A binder at this site had to cover exposed hydrocarbon and aromatic side chains while also accommodating the charged and polar groups among them. The target was the carrier domain of fusarin C synthetase from Gibberella fujikuroi, and the binder was an antibody Fv. All structures and effects reported here were computed predictions, not measurements.

Target sequence: KPLTETQERLKLGWLKALPFIDAAIGPDTDFFSAGGNSLRIVSLREYITREFGVTVSVFDLFQASTLGEMAAKIDGST

Starting antibody: VH: QVQLVQSGAEVKKPGASVKVSCKASGYTFTNYDMHWVRQAPGQGLEWMGYIIPGYGITNYHQNFKDRVTMTRDTSISTAYMELSRLRSDDTAVYYCARFGSLETEEAKEAPWGQGTTVTVSS VL: DIVMSQSPSSLSASVGDRVTITCKSSQSLYDSFLNKNLLAWYQQKPGKSPKLLIYWASTRESGVPDRFSGSGSGTDFTLTISSLQPEDFATYYCQQDYYGLTFGQGTKLEIK

A model of the two together, with the target as the first chain:
Amino acid sequence: KPLTETQERLKLGWLKALPFIDAAIGPDTDFFSAGGNSLRIVSLREYITREFGVTVSVFDLFQASTLGEMAAKIDGST
Amino acid sequence: QVQLVQSGAEVKKPGASVKVSCKASGYTFTNYDMHWVRQAPGQGLEWMGYIIPGYGITNYHQNFKDRVTMTRDTSISTAYMELSRLRSDDTAVYYCARFGSLETEEAKEAPWGQGTTVTVSS
Amino acid sequence: DIVMSQSPSSLSASVGDRVTITCKSSQSLYDSFLNKNLLAWYQQKPGKSPKLLIYWASTRESGVPDRFSGSGSGTDFTLTISSLQPEDFATYYCQQDYYGLTFGQGTKLEIK
């Protein structure tokens, strides 16, 4: 299943935040299971602010930690 | 002052479980990952995993994944590590710690607990 | 796991000596998004918990004496003690948190 436009753009931020990642990133991939941690999620939040021009809270990102869930939070903030 | 204070020493038999506590003070407990590291007598440091206390998200090293459970109680700023099906080679000092390679004002302080000795003997 | 290899495993030195300890990782620890090498150095004395000395490869933790310095990038890192003091005899560990977390095997620094 192809990624949405938001998911594709967000995936670029994930690849920067998780530079060690070797596996494919899909909508159900969990940021923390893929090797993320609290500080990498903060870095991702900075990317989201710059790329999408929206403010999402750290709380939102912890609660919506898959690529698909996180993209939905971004879409809901526009 | 940032402190991590751990529960006291434990002596266990093979097959039992142990639960070590780590009480944090002097910083915002929910803002930082809490790691657990052990050190067998005369050996180096072995990372076991971490918990993100604000949300209970855990990541365990594969060597411990089937036997370790990390939890926390945010109301008392305390993290817990439980290791089950103990073996004699689990005899070690167990530490809780925040590591200092991460960037935040509070992360520059990389506190470790004082250690909890767990002895597993028949 | 990212393997962290320290060299030497032990060394003997005298007060006033300059010593170097190296740490080599099985893959680069440089994070281009953070613009940091995610490598730290710890000191551990017998019966005590480890103490952070250096983070981000070269940044000294608050309260750590100037004689401790870190250098290197990518896969090759060095901890230098420019003039050993009696309190510096300890075991030193490098640690990465680029992916997962691993420690080097340790370097025991003993008095000669």

H: and L: mark the antibody's heavy and light chains, each numbered sequentially, and unprefixed positions belong to the target. The parent means the best design at the time.

At the start, H:Ile52, H:Tyr55 and H:Ile57 covered the target's Phe32, Phe59 and Phe62. H:Asp33 hydrogen-bonded to Ser38, and L:Asp31 formed a salt bridge with Arg40.

The first design combined L:Leu38 to Phe with L:Tyr99 to Lys, and predicted binding increased. In CDR-L1, the leucine had only grazed Arg40, whereas the broader ring lay against both Leu39 and Arg40. In CDR-L3, lysine kept the tyrosine's contact with Phe20, presumably through its hydrocarbon stem. H:Ile57 also gained Phe62. Neither swap could be credited alone, and both were carried forward.

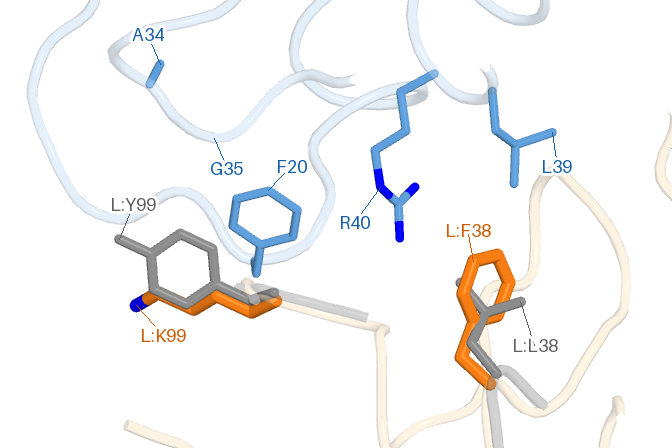
L:Leu38 to Phe and L:Tyr99 to Lys near Phe20, Leu39 and Arg40, with old side chains gray, new ones orange and target residues blue. The close-ups each come from a single predicted structure, whose polar contacts are dashed; the discussion ignores those that don't recur across predictions.

With H:Leu102 changed to Ser, the modelled complex appeared about as stable as the parent's. This CDR-H3 leucine had no consistent contact in that parent, and serine only brushed Leu39, so there was probably little packing to lose. Leucine stayed.

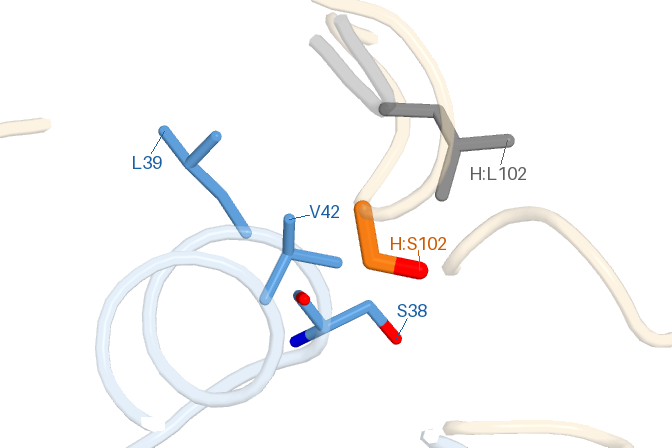
H:Leu102 to Ser beside the target's Ser38, Leu39 and Val42.

H:Ser101 to Phe with L:Leu34 to Ile yielded a binder predicted to grip less firmly. The phenylalanine reached Leu39 from a previously idle position, while isoleucine traded the leucine's Leu39 contact for Ser43 and Glu46. The pose shifted, bringing H:Asn31 onto Phe59, L:Phe33 onto Tyr47 and L:Asp97 onto Leu39. However, H:Tyr55 lost Phe59 and Phe62, and H:Ile57 lost Phe62, which may have outweighed the gains. Both swaps were dropped.

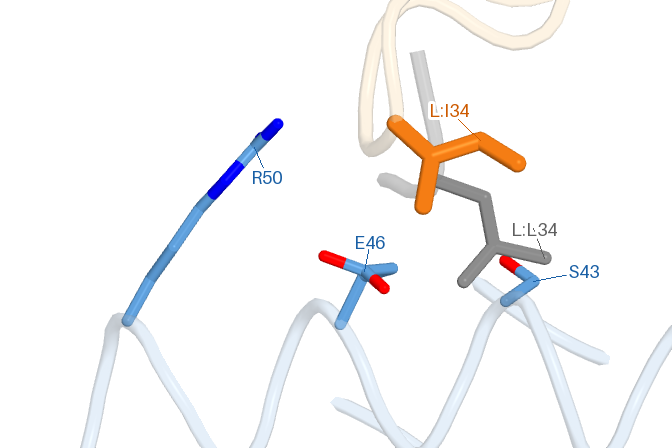
L:Leu34 to Ile near Ser43, Glu46 and Arg50, with the old binder overlaid on the new pose.

For L:Asp31 to Gln, predicted binding fell sharply. The aspartate had paired with Arg40, and the variant could not be placed on the target with confidence. Glutamine can hydrogen-bond but has no negative charge, so loss of the salt bridge was the likely cause. Aspartate was retained.

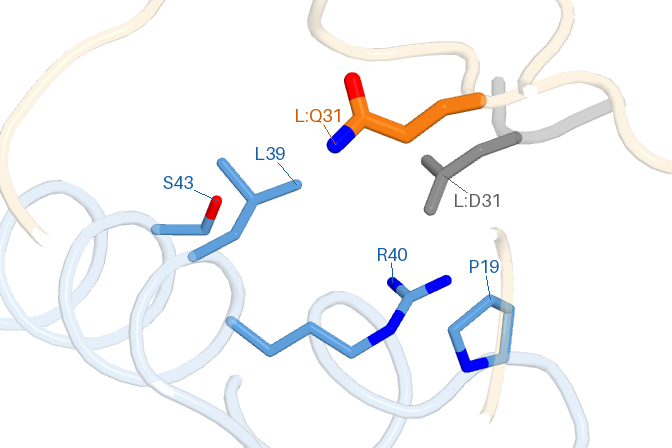
L:Asp31 to Gln near Pro19, Leu39, Arg40 and Ser43, with the variant overlaid on the earlier pose.

Carrying H:Tyr50 to Leu, the complex was predicted to be about as stable as before. The CDR-H2 tyrosine had hydrogen-bonded to the Gly36 backbone and rested against Asn37, and leucine did neither. The contacts did not explain why this loss was tolerated. The parent stood.

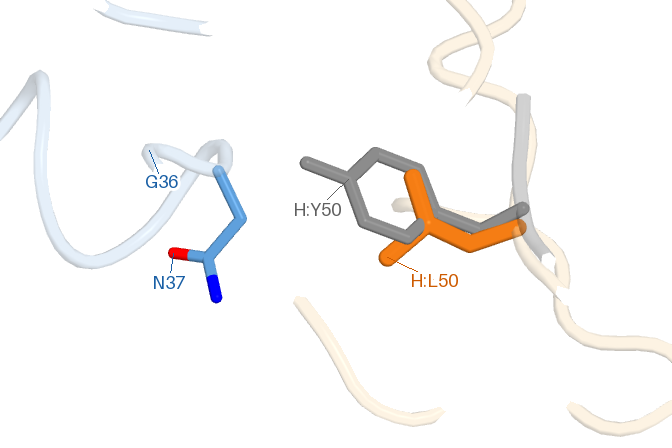
H:Tyr50 to Leu beside the target's Gly36 and Asn37.

H:Ile57 to Phe gave a binder expected to hold the target more firmly. Isoleucine had touched Phe32 and Phe62, while the new CDR-H2 ring settled on Phe32 alone. A better fit between aromatic rings may have mattered more than reaching both residues. This design became the parent.

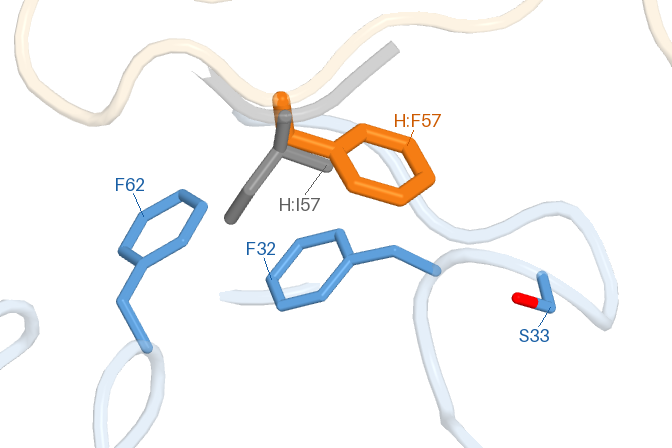
H:Ile57 to Phe with the target's Phe32, Ser33 and Phe62.

For H:Glu105 to Ile, the computed change in binding was an increase. The CDR-H3 glutamate had lacked a regular partner, but isoleucine packed against Val42, and L:Trp56 gained contact with Leu39. A branched hydrocarbon plausibly suited this nonpolar stretch of helix better than a carboxylate, especially with Glu46 nearby. The swap was kept.

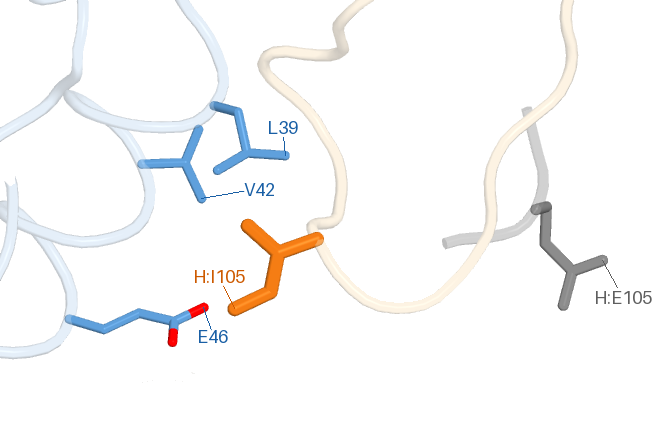
H:Glu105 to Ile near Leu39, Val42 and Glu46, with the old binder overlaid on the new pose.

With H:Phe57 to Ile and L:Phe33 to Gly, the modelled complex looked far less stable. Isoleucine again touched both Phe32 and Phe62, while glycine gave up the CDR-L1 ring's packing on Lys16 and Ser43. H:Tyr50 also lost Asn37, and H:Tyr55 lost Phe32. Undoing a favorable swap and removing a second ring could both have contributed. Neither was adopted.

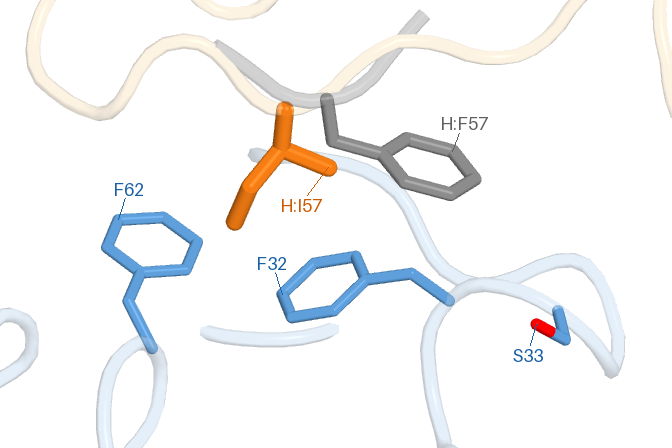
H:Phe57 to Ile beside the target's Phe32, Ser33 and Phe62.

Pairing H:Phe57 to Ile with H:Ala107 to Gly produced a much weaker predicted grip. Isoleucine made the same contacts as in the previous design, and neither residue at H:107 engaged the target steadily. H:Tyr55 lost Phe32 and H:Leu102 lost Val42, although L:Leu34 gained Ser43. Glycine may have loosened CDR-H3, but its share of the effect was not isolated. The parent was unchanged.

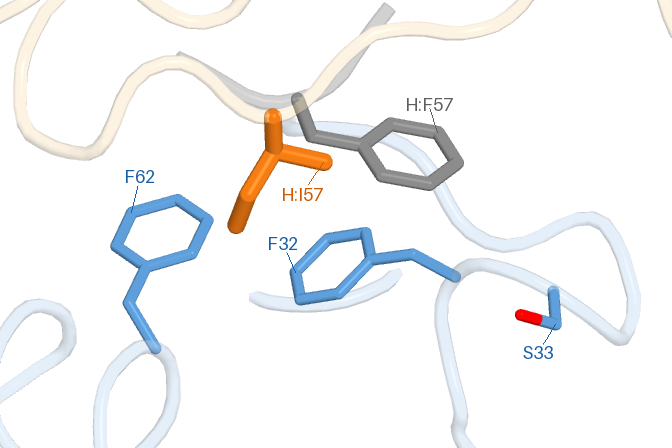
H:Phe57 to Ile, from the design with H:Ala107 to Gly, near Phe32, Ser33 and Phe62.

H:Tyr50 to Asn with L:Phe33 to Gln brought a large decrease in predicted binding. Asparagine lost the tyrosine's hold on Gly36 and Asn37, and glutamine kept Lys16 but not Ser43. Both amides offered less packing surface than the rings they replaced, so either could have been responsible. Both were discarded.

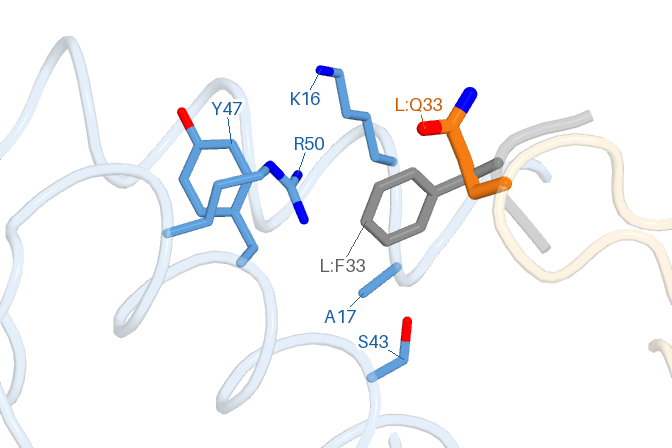
L:Phe33 to Gln among the target's Lys16, Ala17, Ser43, Tyr47 and Arg50.

Carrying H:Tyr50 to Val alone, the complex appeared far less stable in the prediction. Valine lost the Gly36 hydrogen bond and the Asn37 packing, but leucine had lost the same contacts at no clear cost. Valine's shorter, beta-branched shape might account for the difference, as might the newer parent. Tyrosine stayed.

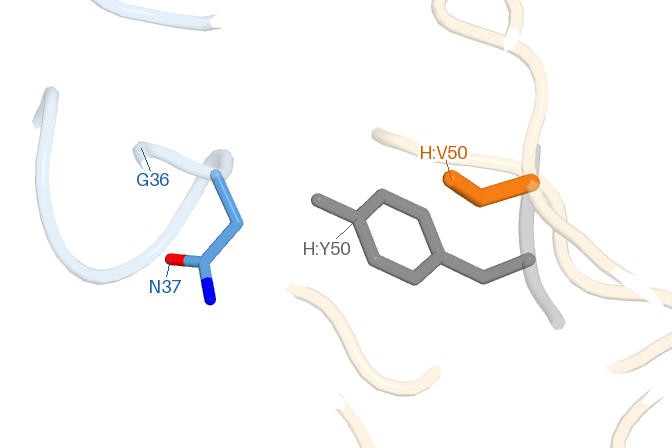
H:Tyr50 to Val beside the target's Gly36 and Asn37.

H:Tyr50 to Asn with L:Tyr98 to Phe yielded a binder predicted to grip less firmly. Asparagine again left Gly36 and Asn37. In CDR-L3, phenylalanine retained Pro19 and the backbone hydrogen bond to Arg40, which needed no side-chain hydroxyl, but lost Phe20. H:Asp33 added packing on Ser38. The decline could not be assigned to one swap, and neither was kept.

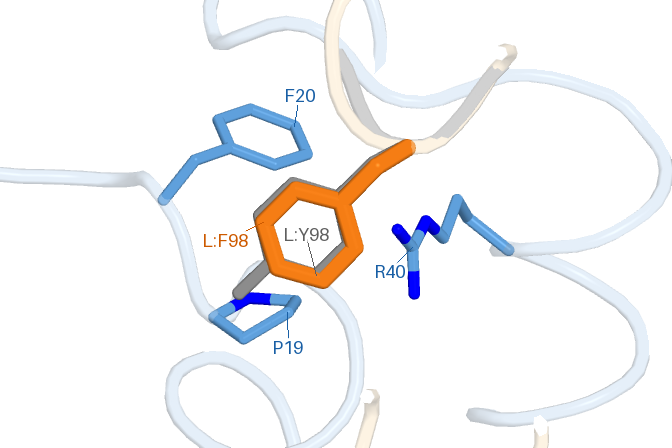
L:Tyr98 to Phe with the target's Pro19, Phe20 and Arg40.

For H:Asn31 to Trp with L:Lys99 to Ile, computed binding decreased. The CDR-H1 asparagine had made no lasting contact, and tryptophan only skimmed Ser38, Val58, Phe59 and Phe62. Isoleucine met Phe20 as lysine had. The large ring apparently found no snug seat, but the contacts gave no clear cause for the decline. The parent remained.

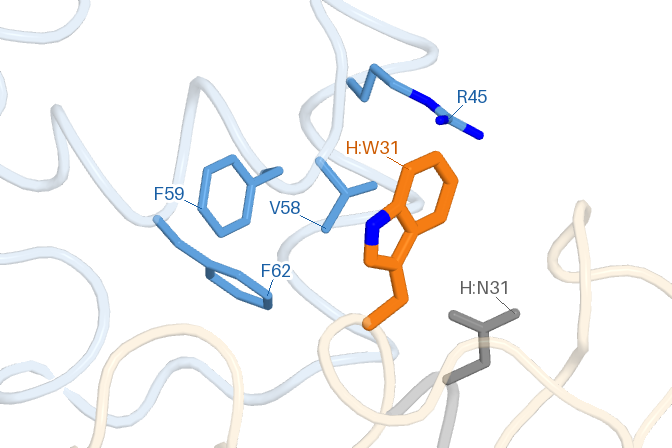
H:Asn31 to Trp near the target's Arg45, Val58, Phe59 and Phe62.

With H:Tyr55 changed to Gly, the modelled complex seemed about as stable as the parent's. Tyrosine had lain against Phe32 and Phe62, whereas glycine scarcely reached Phe62, and H:Asp33 gained packing on Ser38. The neighboring H:Ile52 and H:Phe57 may have covered this patch well enough. The swap was not taken up.

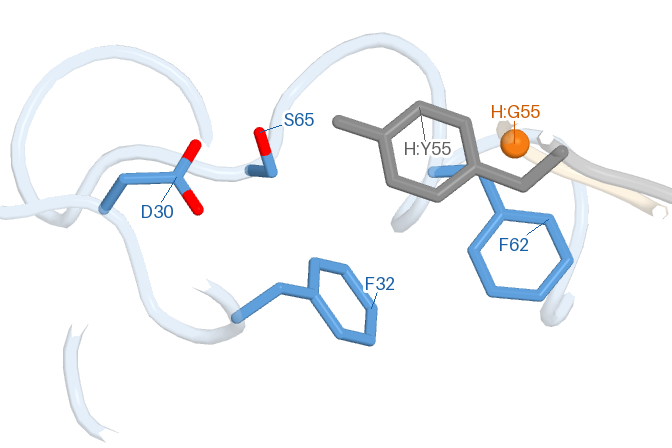
H:Tyr55 to Gly near the target's Asp30, Phe32, Phe62 and Ser65.

L:Phe33 to Tyr gave a binder expected to hold about as firmly as the parent. The ring stayed on Lys16, lost Ser43 and gained a hydrogen bond to Arg50, while H:Asp33 added packing on Ser38. The new bond may simply have offset the lost packing. Phenylalanine was retained.

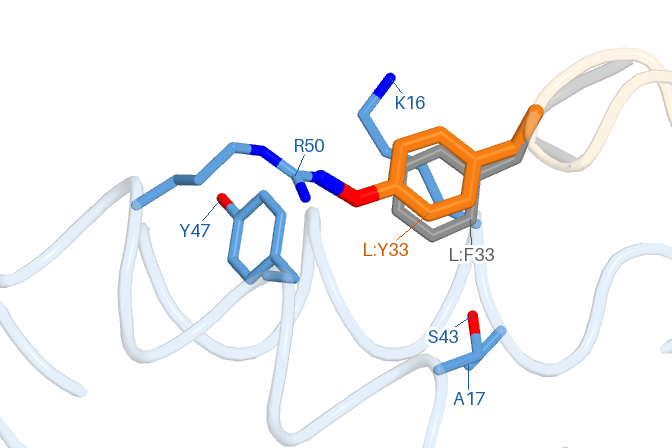
L:Phe33 to Tyr among the target's Lys16, Ala17, Ser43, Tyr47 and Arg50.

The best design overall was the seventh, carrying L:Leu38 to Phe, L:Tyr99 to Lys, H:Ile57 to Phe and H:Glu105 to Ile. It ranked far above the start, and its interface was predicted with confidence.

Final antibody: VH: QVQLVQSGAEVKKPGASVKVSCKASGYTFTNYDMHWVRQAPGQGLEWMGYIIPGYGFTNYHQNFKDRVTMTRDTSISTAYMELSRLRSDDTAVYYCARFGSLETIEAKEAPWGQGTTVTVSS VL: DIVMSQSPSSLSASVGDRVTITCKSSQSLYDSFLNKNFLAWYQQKPGKSPKLLIYWASTRESGVPDRFSGSGSGTDFTLTISSLQPEDFATYYCQQDYKGLTFGQGTKLEIK

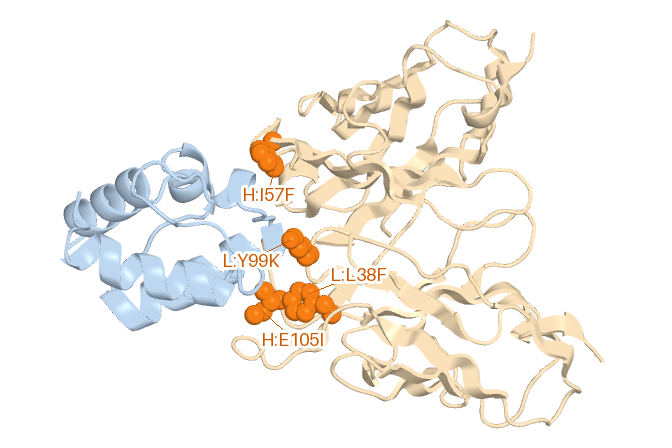
The whole final complex, with the target pale blue, the binder pale orange and side chains that differ from the start as orange spheres.

The predictions favored a negative charge at L:31 facing Arg40, together with nonpolar packing across the site. Phenylalanine was preferred to isoleucine at H:57 against Phe32, and isoleucine to glutamate at H:105 against Val42. L:Phe38 on Leu39 and Arg40 and L:Lys99 on Phe20 were favored as a pair. At L:33, either phenylalanine or tyrosine served beside Lys16. The final model also placed H:Asp33 on Ser38, H:Ile52 on Phe32 and Phe62, L:Trp56 on Leu39, and L:Tyr98 on Pro19, Phe20 and Arg40, though none was varied alone. H:Leu102 ended up against Ser38, Val42, Val58 and Phe62, so its earlier tolerance of serine might no longer apply.

Tyrosine was the safest predicted choice at H:50, although leucine was tolerated in an earlier parent, while the ring at H:55 appeared dispensable. The clearest swaps to avoid were glutamine at L:31 and valine at H:50. Glycine or glutamine at L:33, glycine at H:107 and bulky rings at H:31 or H:101 also fared poorly, but each was seen only alongside another swap.